# Reading an antibody interface with ribosome-binding factor A

The target is bacterial ribosome-binding factor A: MMQYRADRLAHELRNEISYIIARELKDPRVGFATITTARVSPDLRHARVFVSVFGPSEQQKETLAALNRAVGFIRRQLSGRLKLRHCPELQFAFDDSIERGAKMDELLAEVNQEQKAADSAATESDSES

The starting antibody Fv, numbered sequentially along each chain: VH: QVQLVQSGAEVKKPGASVKVSCKASGYTFTNYYIHWVRQAPGQGLEWMGRIFPLIGLIKYAPRLQDRVTMTRDTSTSTVYMELSSLRSEDTAVYYCARDDDGGAGGFAYWGQGTTVTVSS VL: DVVMTQSPLSLPVTLGQPASISCKSSQSLDDGPFPAYLNWFQQRPGQSPRRLIYEVSNRASGVPDRFSGSGSGTDFTLKISRVEAEDVGVYYCMQSEKGPHTFGQGTRLEIK

Modelled complex:
């Protein structure tokens, strides 16, 4: 069984998971996902895998959920492909660098508007109680 | 061997734009983020943004996002940083750096720096 | 933005003596089982910055073992066990855990 340092394993995970998603996973919901980065804990027991998902927000959430449901399958593929003594627990998360300039600004503005509305509603409710 | 070679020094007037290039060699260009970091004379370092060349995925520092544009050309393994509406406080050495920590700023390799001087 | 505050800003050290540089973040950089994305860079006079430490305590390739990093939460430290003449320069911490990447103001190390 091979031993890895965390930084080397993170690099290998990115490459191998990209391959597994493209070639082995048969869930159409993952078709627009790109693995951008991975980080691995020093004890090699945990990995966070960052993805960029092309498409509307609802589809992005569904793709992320599908990836996280597929962790068991992906870990089995990784164990065989990388000859790991202990395959890390995986969690997929969105890469916050998904969009170029203008689109990112639009998303941030929308989130800020939603938060402001929620904060105002909460304040108004507290005042009436 | 990994190299990042930047374009030469520039002198600009306020209000103009500058475009600095960073040509990468010695590795698979599309697999690593490239960051831009600048340093005004006698000052500290300021992160400007990053680009993931494979898909052109970008994040800009919020303070500069209205004036900075980053692009790449995968056929020449080159990234570009363009800063518009230049002001005297944009006078600095501009560095590109390869990120070995998957976007998290483990800048193992740096370009030689490009001096941009903005003067009236 | 996470503000990174270094101290001291100027650090005169007698050759051969230890040095210690503090870096404090305005928000916790803890990330569960993962070490913080807290980096240390050295910039010698007239040179590009050089990576010394990544993920709090990992020495970059080619960095002498007299350099060590430690810390968690909001408090991080770079130590040089015995300062050599070649260590003169400015040292920066940088966080890339939250929001835009931010550097400390730098600590100028000088031999007295």
């Amino acid at each position: 069984m091979m031993q890895y340092r965390a930084d080397r394993l993170a690099h290998e995970l990115r490459n191998e998971i990209s391959y597994i998603i493209a070639r082995e996973l048969k869930d159409p919901r993952v078709g627009f996902a790109t693995i951008t980065t991975a980080r691995v804990s020093p004890d090699l027991r945990h990995a966070r895998v960052f993805v960029s998902v092309f498409g509307p927000s609802e589809q992005q959430k569904e793709t992320l959920a599908a990836l996280n449901r597929a962790v068991g399958f992906i870990r089995r593929q990784l164990s065989g492909r990388l000859k790991l003594r202990h395959c890390p627990e995986l969690q997929f998360a969105f890469d916050d660098s998904i969009e170029r300039g203008a689109k990112m600004d639009e998303l941030l503005a929308e989130v800020n508007q939603e938060q402001k509305a929620a904060d105002s509603a909460a304040t108004e409710s507290d005042s009436e109680s | 061997q990994v190299q990042l070679v930047q374009s030469g020094a520039e002198v600009k007037k306020p209000g103009a734009s500058v475009k600095v290039s960073c040509k990468a060699s010695g590795y698979t260009f599309t697999n690593y983020y490239i960051h831009w970091v600048r340093q005004a004379p006698g000052q500290g370092l300021e992160w400007m943004g990053r680009i993931f060349p494979l898909i052109g995925l970008i994040k800009y520092a919020p303070r500069l996002q209205d004036r900075v544009t980053m692009t790449r050309d995968t056929s020449t393994s080159t990234v570009y940083m363009e800063l518009s509406s230049l002001r005297s406080e944009d006078t600095a050495v501009y560095y590109c750096a390869r990120d070995d920590d998957g976007g998290a700023g483990g800048f193992a390799y740096w370009g030689q720096g490009t001096t941009v001087t903005v003067s009236s | 933005d996470v503000v990174m505050t270094q101290s001291p800003l100027s650090l005169p050290v007698t050759l051969g003596q230890p040095a210690s540089i503090s870096c404090k973040s305005s928000q916790s950089l803890d990330d569960g089982p993962f070490p913080a994305y807290l980096n240390w860079f050295q910039q010698r006079p007239g040179q590009s910055p050089r990576r010394l430490i990544y993920e709090v305590s990992n020495r970059a390739s080619g960095v002498p073992d007299r350099f060590s990093g430690s810390g968690s939460g909001t408090d991080f430290t770079l130590k040089i066990s015995r300062v050599e003449a070649e260590d003169v320069g400015v040292y920066y911490c940088m966080q890339s855990e939250k929001g835009p990447h931010t550097f400390g103001q730098g600590t100028r190390l000088e031999i007295k």

All structures and effects described here come from computer predictions, and none has been measured in the lab.

## Near the target's arginines

The first variant is heavy Asn31Ser, in CDR-H1, where the asparagine hydrogen bonds to target Arg14 through both its backbone and its side chain. Predicted binding is essentially unchanged. Serine keeps only the backbone bond, which suggests that the side-chain bond adds little. The starting design remains the best design so far.

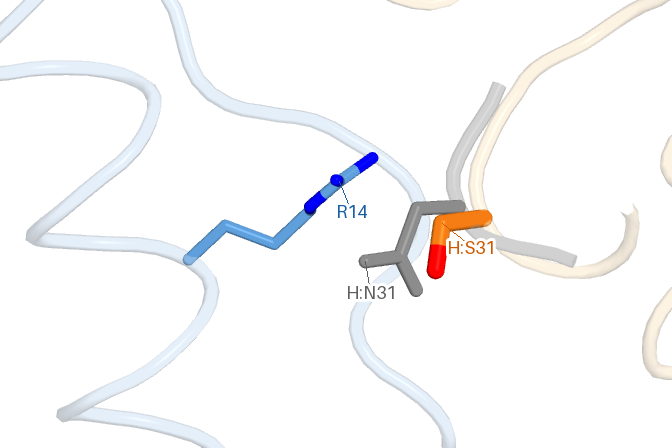
Heavy Asn31Ser beside target Arg14, with the old side chain in gray, the new one in orange and the target in blue. Only one of the repeated predictions is pictured each time, with dashes for its possible hydrogen bonds; the description keeps to bonds found in a majority of the models.

Light Glu97Gln changes a CDR-L3 residue that only grazes target Arg39. The substitution is predicted to boost binding and is carried forward. Glutamine makes the same faint contact, so the contacts do not explain the gain from removing this negative charge.

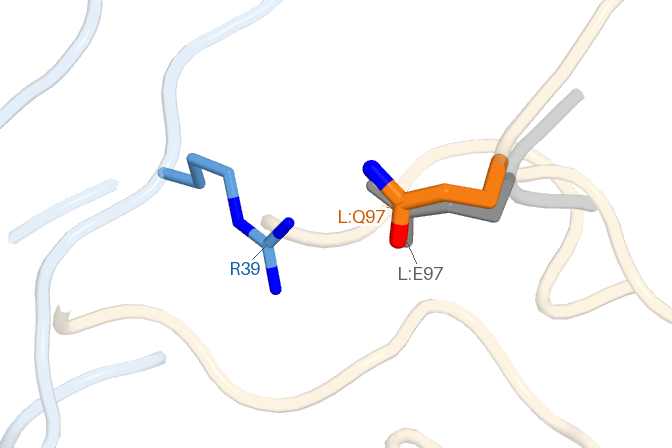
Light Glu97Gln beside target Arg39.

## Along the heavy CDR-H2 loop

Heavy Gly56Arg puts a long, charged side chain where glycine just brushes target Glu99. This is predicted to diminish binding. The antibody shifts on the target, and the arginine finds no lasting partner. Glycine allows backbone shapes that other residues resist, and the loop may need that freedom.

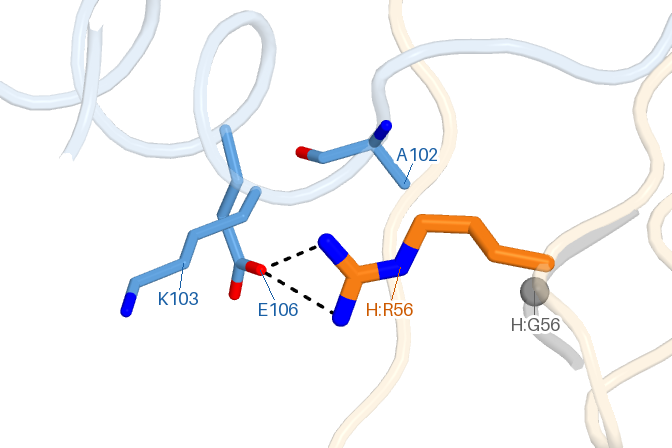
Heavy Gly56Arg with target Ala102, Lys103 and Glu106.

In heavy Ile58Trp, the original isoleucine shares a backbone-to-backbone hydrogen bond with target Ile98. A boost in binding is predicted, and tryptophan joins light Gln97 in the best design so far. The pose adjusts, the backbone bond survives, and the new ring rests against target Ile98. That added nonpolar contact is a plausible source of the gain.

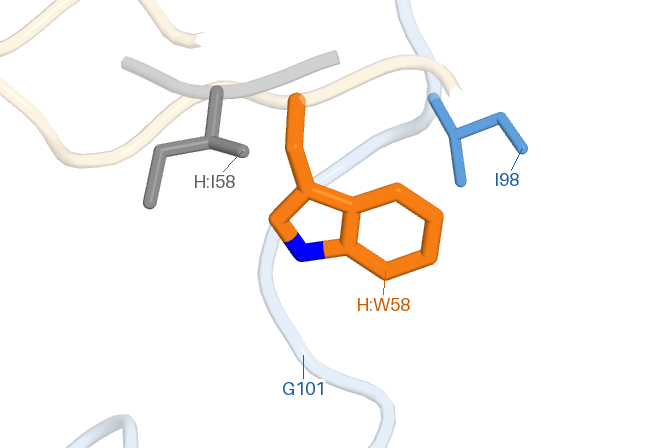
Heavy Ile58Trp with target Ile98 and Gly101.

Next door, heavy Leu57Gln makes a polar residue of a leucine that lies against target Ser97 and Arg100. It is predicted to diminish binding sharply. In the altered pose, glutamine keeps only the Arg100 contact. Heavy Tyr33 loses its hold on target Thr37 and Ser97, while heavy Ile55 moves from target Thr34 to Phe54. Leucine seems to help seat its neighbors.

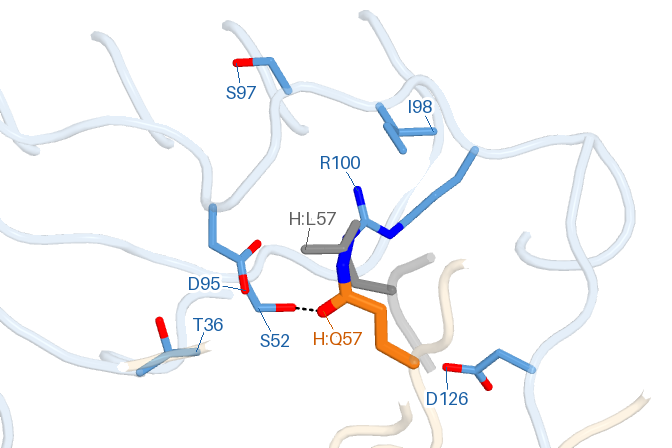
Heavy Leu57Gln among target residues including Ser52, Ser97, Ile98 and Arg100.

Heavy Leu57Phe replaces the same leucine with a larger side chain that is still nonpolar. Predicted binding falls steeply here too. The ring reaches target Ser52, Val53, Phe54 and Arg100, but the antibody moves. Heavy Tyr33 leaves target Thr37, heavy Ile55 leaves target Thr34, and heavy Arg50 loses its hydrogen bond to target Ser97. Together, the two variants suggest that leucine's size and shape matter along with its nonpolar character, so that new contacts can cost more than they bring.

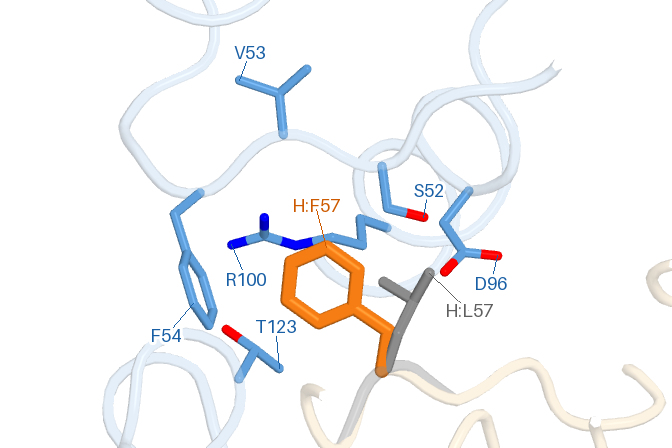
Heavy Leu57Phe near target Ser52, Val53, Phe54 and Arg100, with the previous binder overlaid on the new pose.

## Where heavy CDR-H1 meets a strand and a loop

Heavy Tyr33Ser shortens a tyrosine that leans on target Thr37, in a strand, and hydrogen bonds to target Asp95 and Ser97, in a loop. The variant is predicted to diminish binding greatly. The pose changes, and serine makes no stable contact. It still has a hydroxyl, but probably lacks the reach to use it.

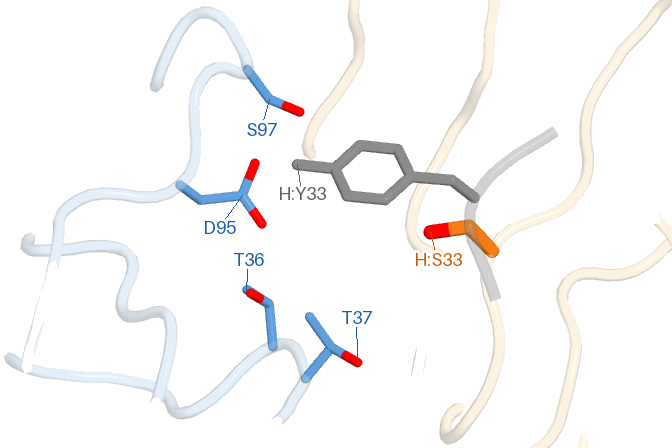
Heavy Tyr33Ser with target Thr36, Thr37, Asp95 and Ser97.

Heavy Tyr33Asn offers those same partners an amide. Again, a large loss of binding is predicted. Asparagine scarcely reaches target Thr37, and as the antibody shifts, heavy Leu57 and Lys59 come away from target Ser97. Heavy Lys59 also loses its salt bridge to target Asp96, and heavy Asp100 ends up near the like charge of target Asp7. Tyrosine likely suits this spot because its ring and distant hydroxyl can engage strand and loop at once.

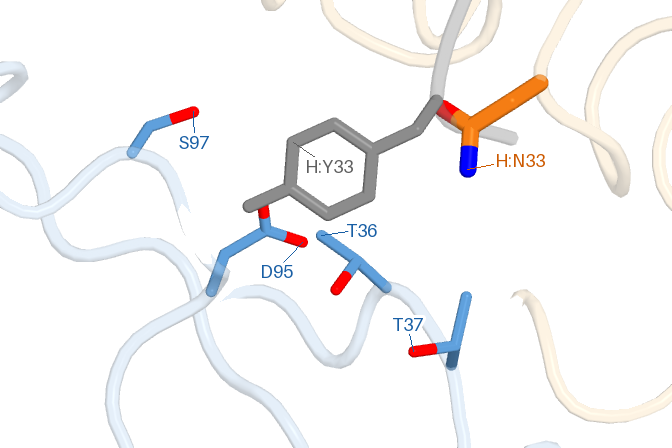
Heavy Tyr33Asn with target Thr36, Thr37, Asp95 and Ser97.

## The light CDR-L2 and CDR-L1 loops

Light Asn58Phe alters a CDR-L2 asparagine that sits against target Gln3. The prediction is diminished binding. Phenylalanine contacts target Pro42 instead, and the framework residue light Tyr54 loses its hydrogen bond to target Asp7. The new nonpolar contact apparently does not repay what is lost.

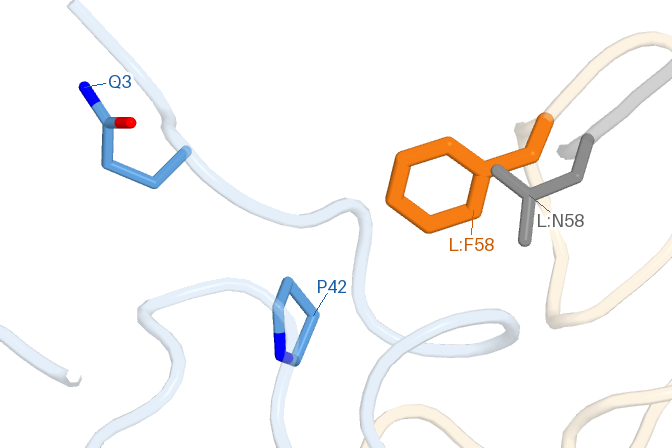
Light Asn58Phe with target Gln3 and Pro42.

In CDR-L1, light Pro33Leu replaces a proline that rests on target His46. This substitution is predicted to diminish binding severely. Leucine still touches His46, but the pose shifts and heavy Asn31 loses its backbone bond to target Arg14. Proline restricts the backbone, so its value may lie in shaping the loop.

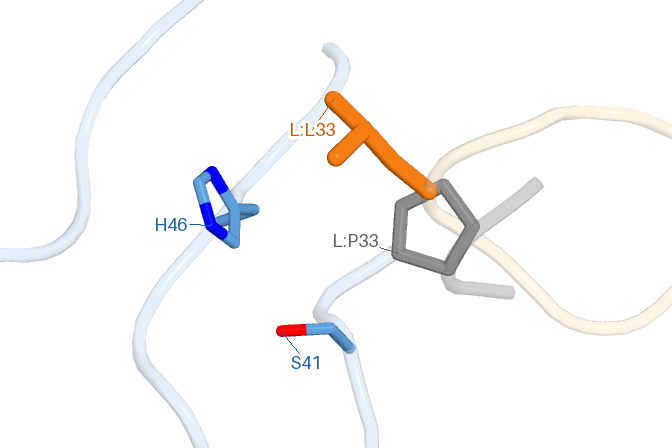
Light Pro33Leu with target Ser41 and His46.

Light Phe34Asn exchanges a ring nestled among target Arg39, Val40, Ser41, His46, Ala47 and Arg48 for a small amide. Predicted binding drops drastically. No reliable pose emerges, so the new contacts cannot be described. A reasonable inference is that asparagine cannot cover the broad patch that the ring fills.

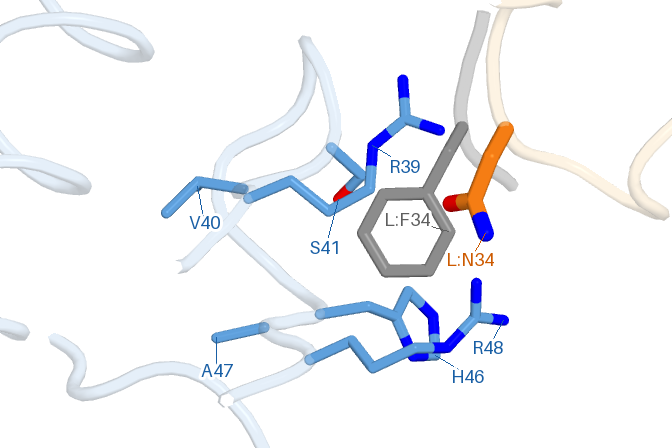
Light Phe34Asn overlaid on the earlier design's pose, with target Arg39 to Ser41 and His46 to Arg48.

Light Tyr37Asp introduces an acid where tyrosine both lies against target Arg39 and hydrogen bonds to it. Binding is predicted to stay about level, and the best design so far keeps its tyrosine. In the shifted pose, aspartate only skims Arg39, with no salt bridge, and heavy Asp100 approaches the like charge of target Asp7. The tyrosine's interactions therefore look dispensable.

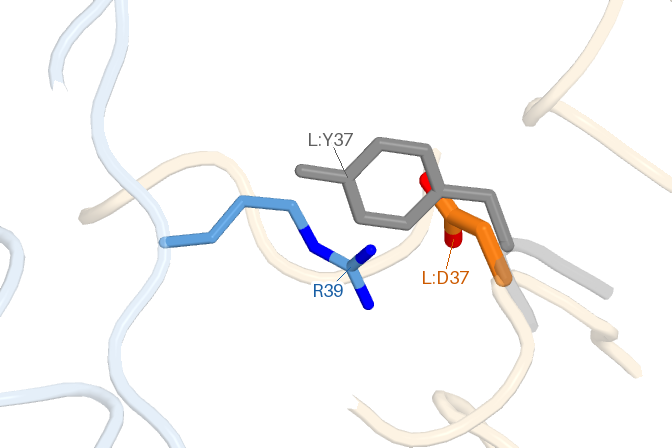
Light Tyr37Asp beside target Arg39.

Light Phe34Gln/Glu55Tyr changes both loops. Light Phe34 covers the patch around target Arg39 and His46, while light Glu55 forms a salt bridge with target Arg39 and sits near the like charge of target Asp7. The pair is predicted to diminish binding greatly, and the modelled pose is too uncertain to interpret. Losing the ring is a likely cause, given light Phe34Asn, but the effect of light Glu55Tyr cannot be separated out.

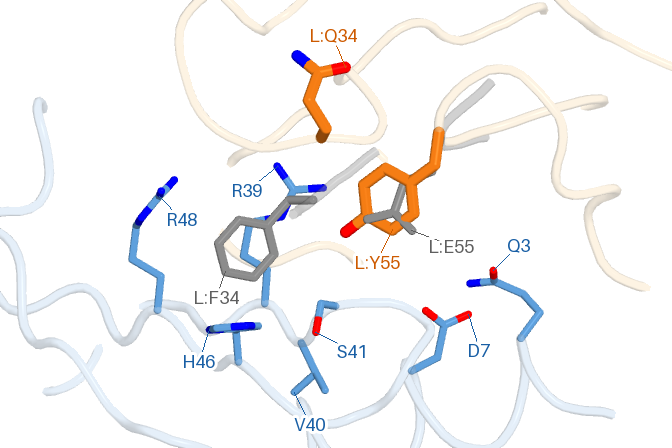
Light Phe34Gln/Glu55Tyr overlaid on the earlier design's pose, with target residues including Asp7, Arg39, His46 and Arg48.

## Contacts across both chains

Heavy Trp58Thr puts a small polar residue in place of the tryptophan that lies against target Ile98 and bonds to its backbone. This variant is predicted to diminish binding, so tryptophan stays. Threonine holds no consistent contact, and heavy Tyr33 loses its bond to target Ser97, although heavy Gly102 gains a backbone bond to target Thr37. With tryptophan ahead of both isoleucine and threonine, a large nonpolar surface seems useful here.

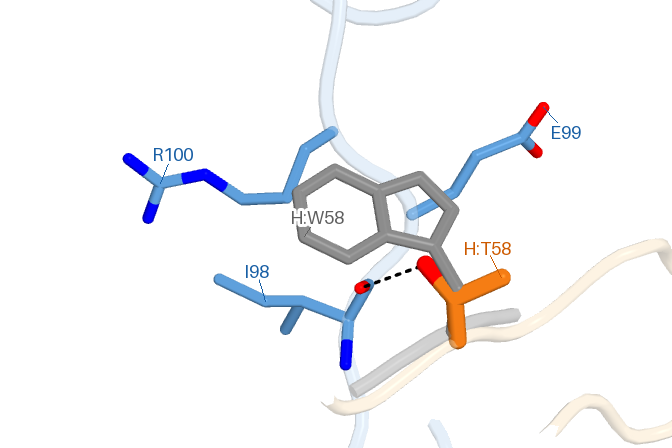
Heavy Trp58Thr with target Ile98, Glu99 and Arg100.

Heavy Tyr32Asp/light Pro33Met changes a tyrosine in slight contact with target His11 and Arg14, along with the proline on target His46. Together they are predicted to diminish binding. The aspartate gains a salt bridge to Arg14, and methionine keeps the His46 contact, so the contacts alone do not account for the loss. A less constrained CDR-L1 would fit the result for light Pro33Leu, though neither substitution is tested alone.

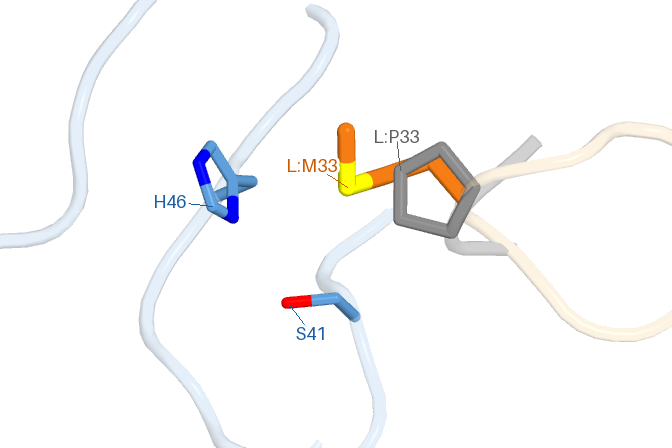
Light Pro33Met with target Ser41 and His46.

Light Pro35Ala/Tyr37Leu alters two CDR-L1 residues. The proline touches target Pro42 and makes a backbone hydrogen bond to target Arg39, the same arginine that the tyrosine lies against and bonds to. The combination is predicted to boost binding and becomes the best design so far. Alanine keeps the backbone bond but gives up Pro42, while leucine stays against Arg39 without a hydrogen bond. The smaller side chains may let the loop fit more comfortably around the arginine, but neither can be credited separately.

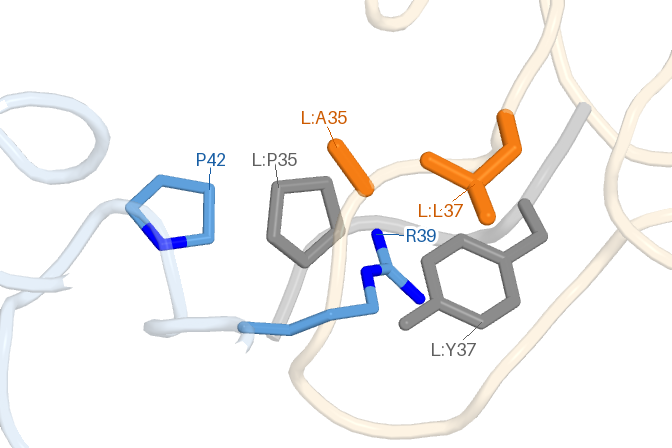
Light Pro35Ala/Tyr37Leu with target Arg39 and Pro42.

## The interface as a whole

The best design overall carries heavy Ile58Trp and light Pro35Ala/Tyr37Leu/Glu97Gln: VH: QVQLVQSGAEVKKPGASVKVSCKASGYTFTNYYIHWVRQAPGQGLEWMGRIFPLIGLWKYAPRLQDRVTMTRDTSTSTVYMELSSLRSEDTAVYYCARDDDGGAGGFAYWGQGTTVTVSS VL: DVVMTQSPLSLPVTLGQPASISCKSSQSLDDGPFAALLNWFQQRPGQSPRRLIYEVSNRASGVPDRFSGSGSGTDFTLKISRVEAEDVGVYYCMQSQKGPHTFGQGTRLEIK

Together, these substitutions are predicted to boost binding greatly over the start, and the interface is modelled with confidence.

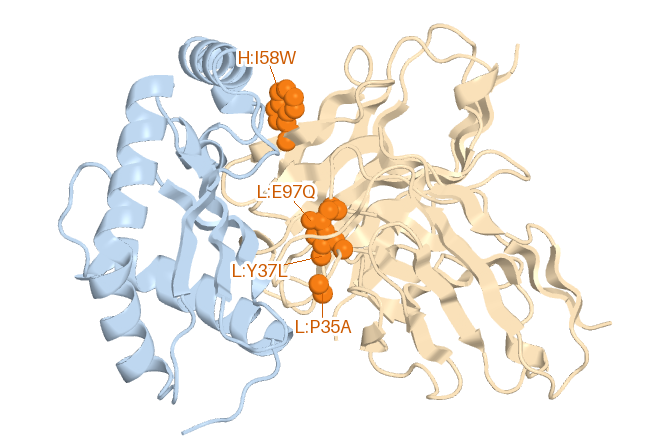
The final complex, with the target in pale blue, the binder in pale orange and the side chains that differ from the start as orange spheres.

The predictions favor an aromatic anchor on each chain. Light Phe34 covers the target patch formed by Arg39 to Ser41 and His46 to Arg48, while heavy Tyr33 links target Thr37 with Asp95 and Ser97. Proline is preferred at light 33 and leucine at heavy 57, probably for loop shape and fit. Salt bridges from heavy Arg50 to target Asp95 and Asp96, and from light Asp31 to target Arg39 and Arg48, appear in both the starting and final models, though no variant tests them.

Around that core, the predictions favor neutral glutamine at light 97 and the pairing of alanine and leucine at light 35 and 37. They also favor tryptophan at heavy 58, although it is not among the final model's steady contacts and its role may be partly indirect.

They argue against small polar replacements for either anchor, glutamine or a bulky ring at heavy 57, arginine at heavy 56 and phenylalanine at light 58. On this target, a new contact tends not to help predicted binding when it pulls the existing ones apart.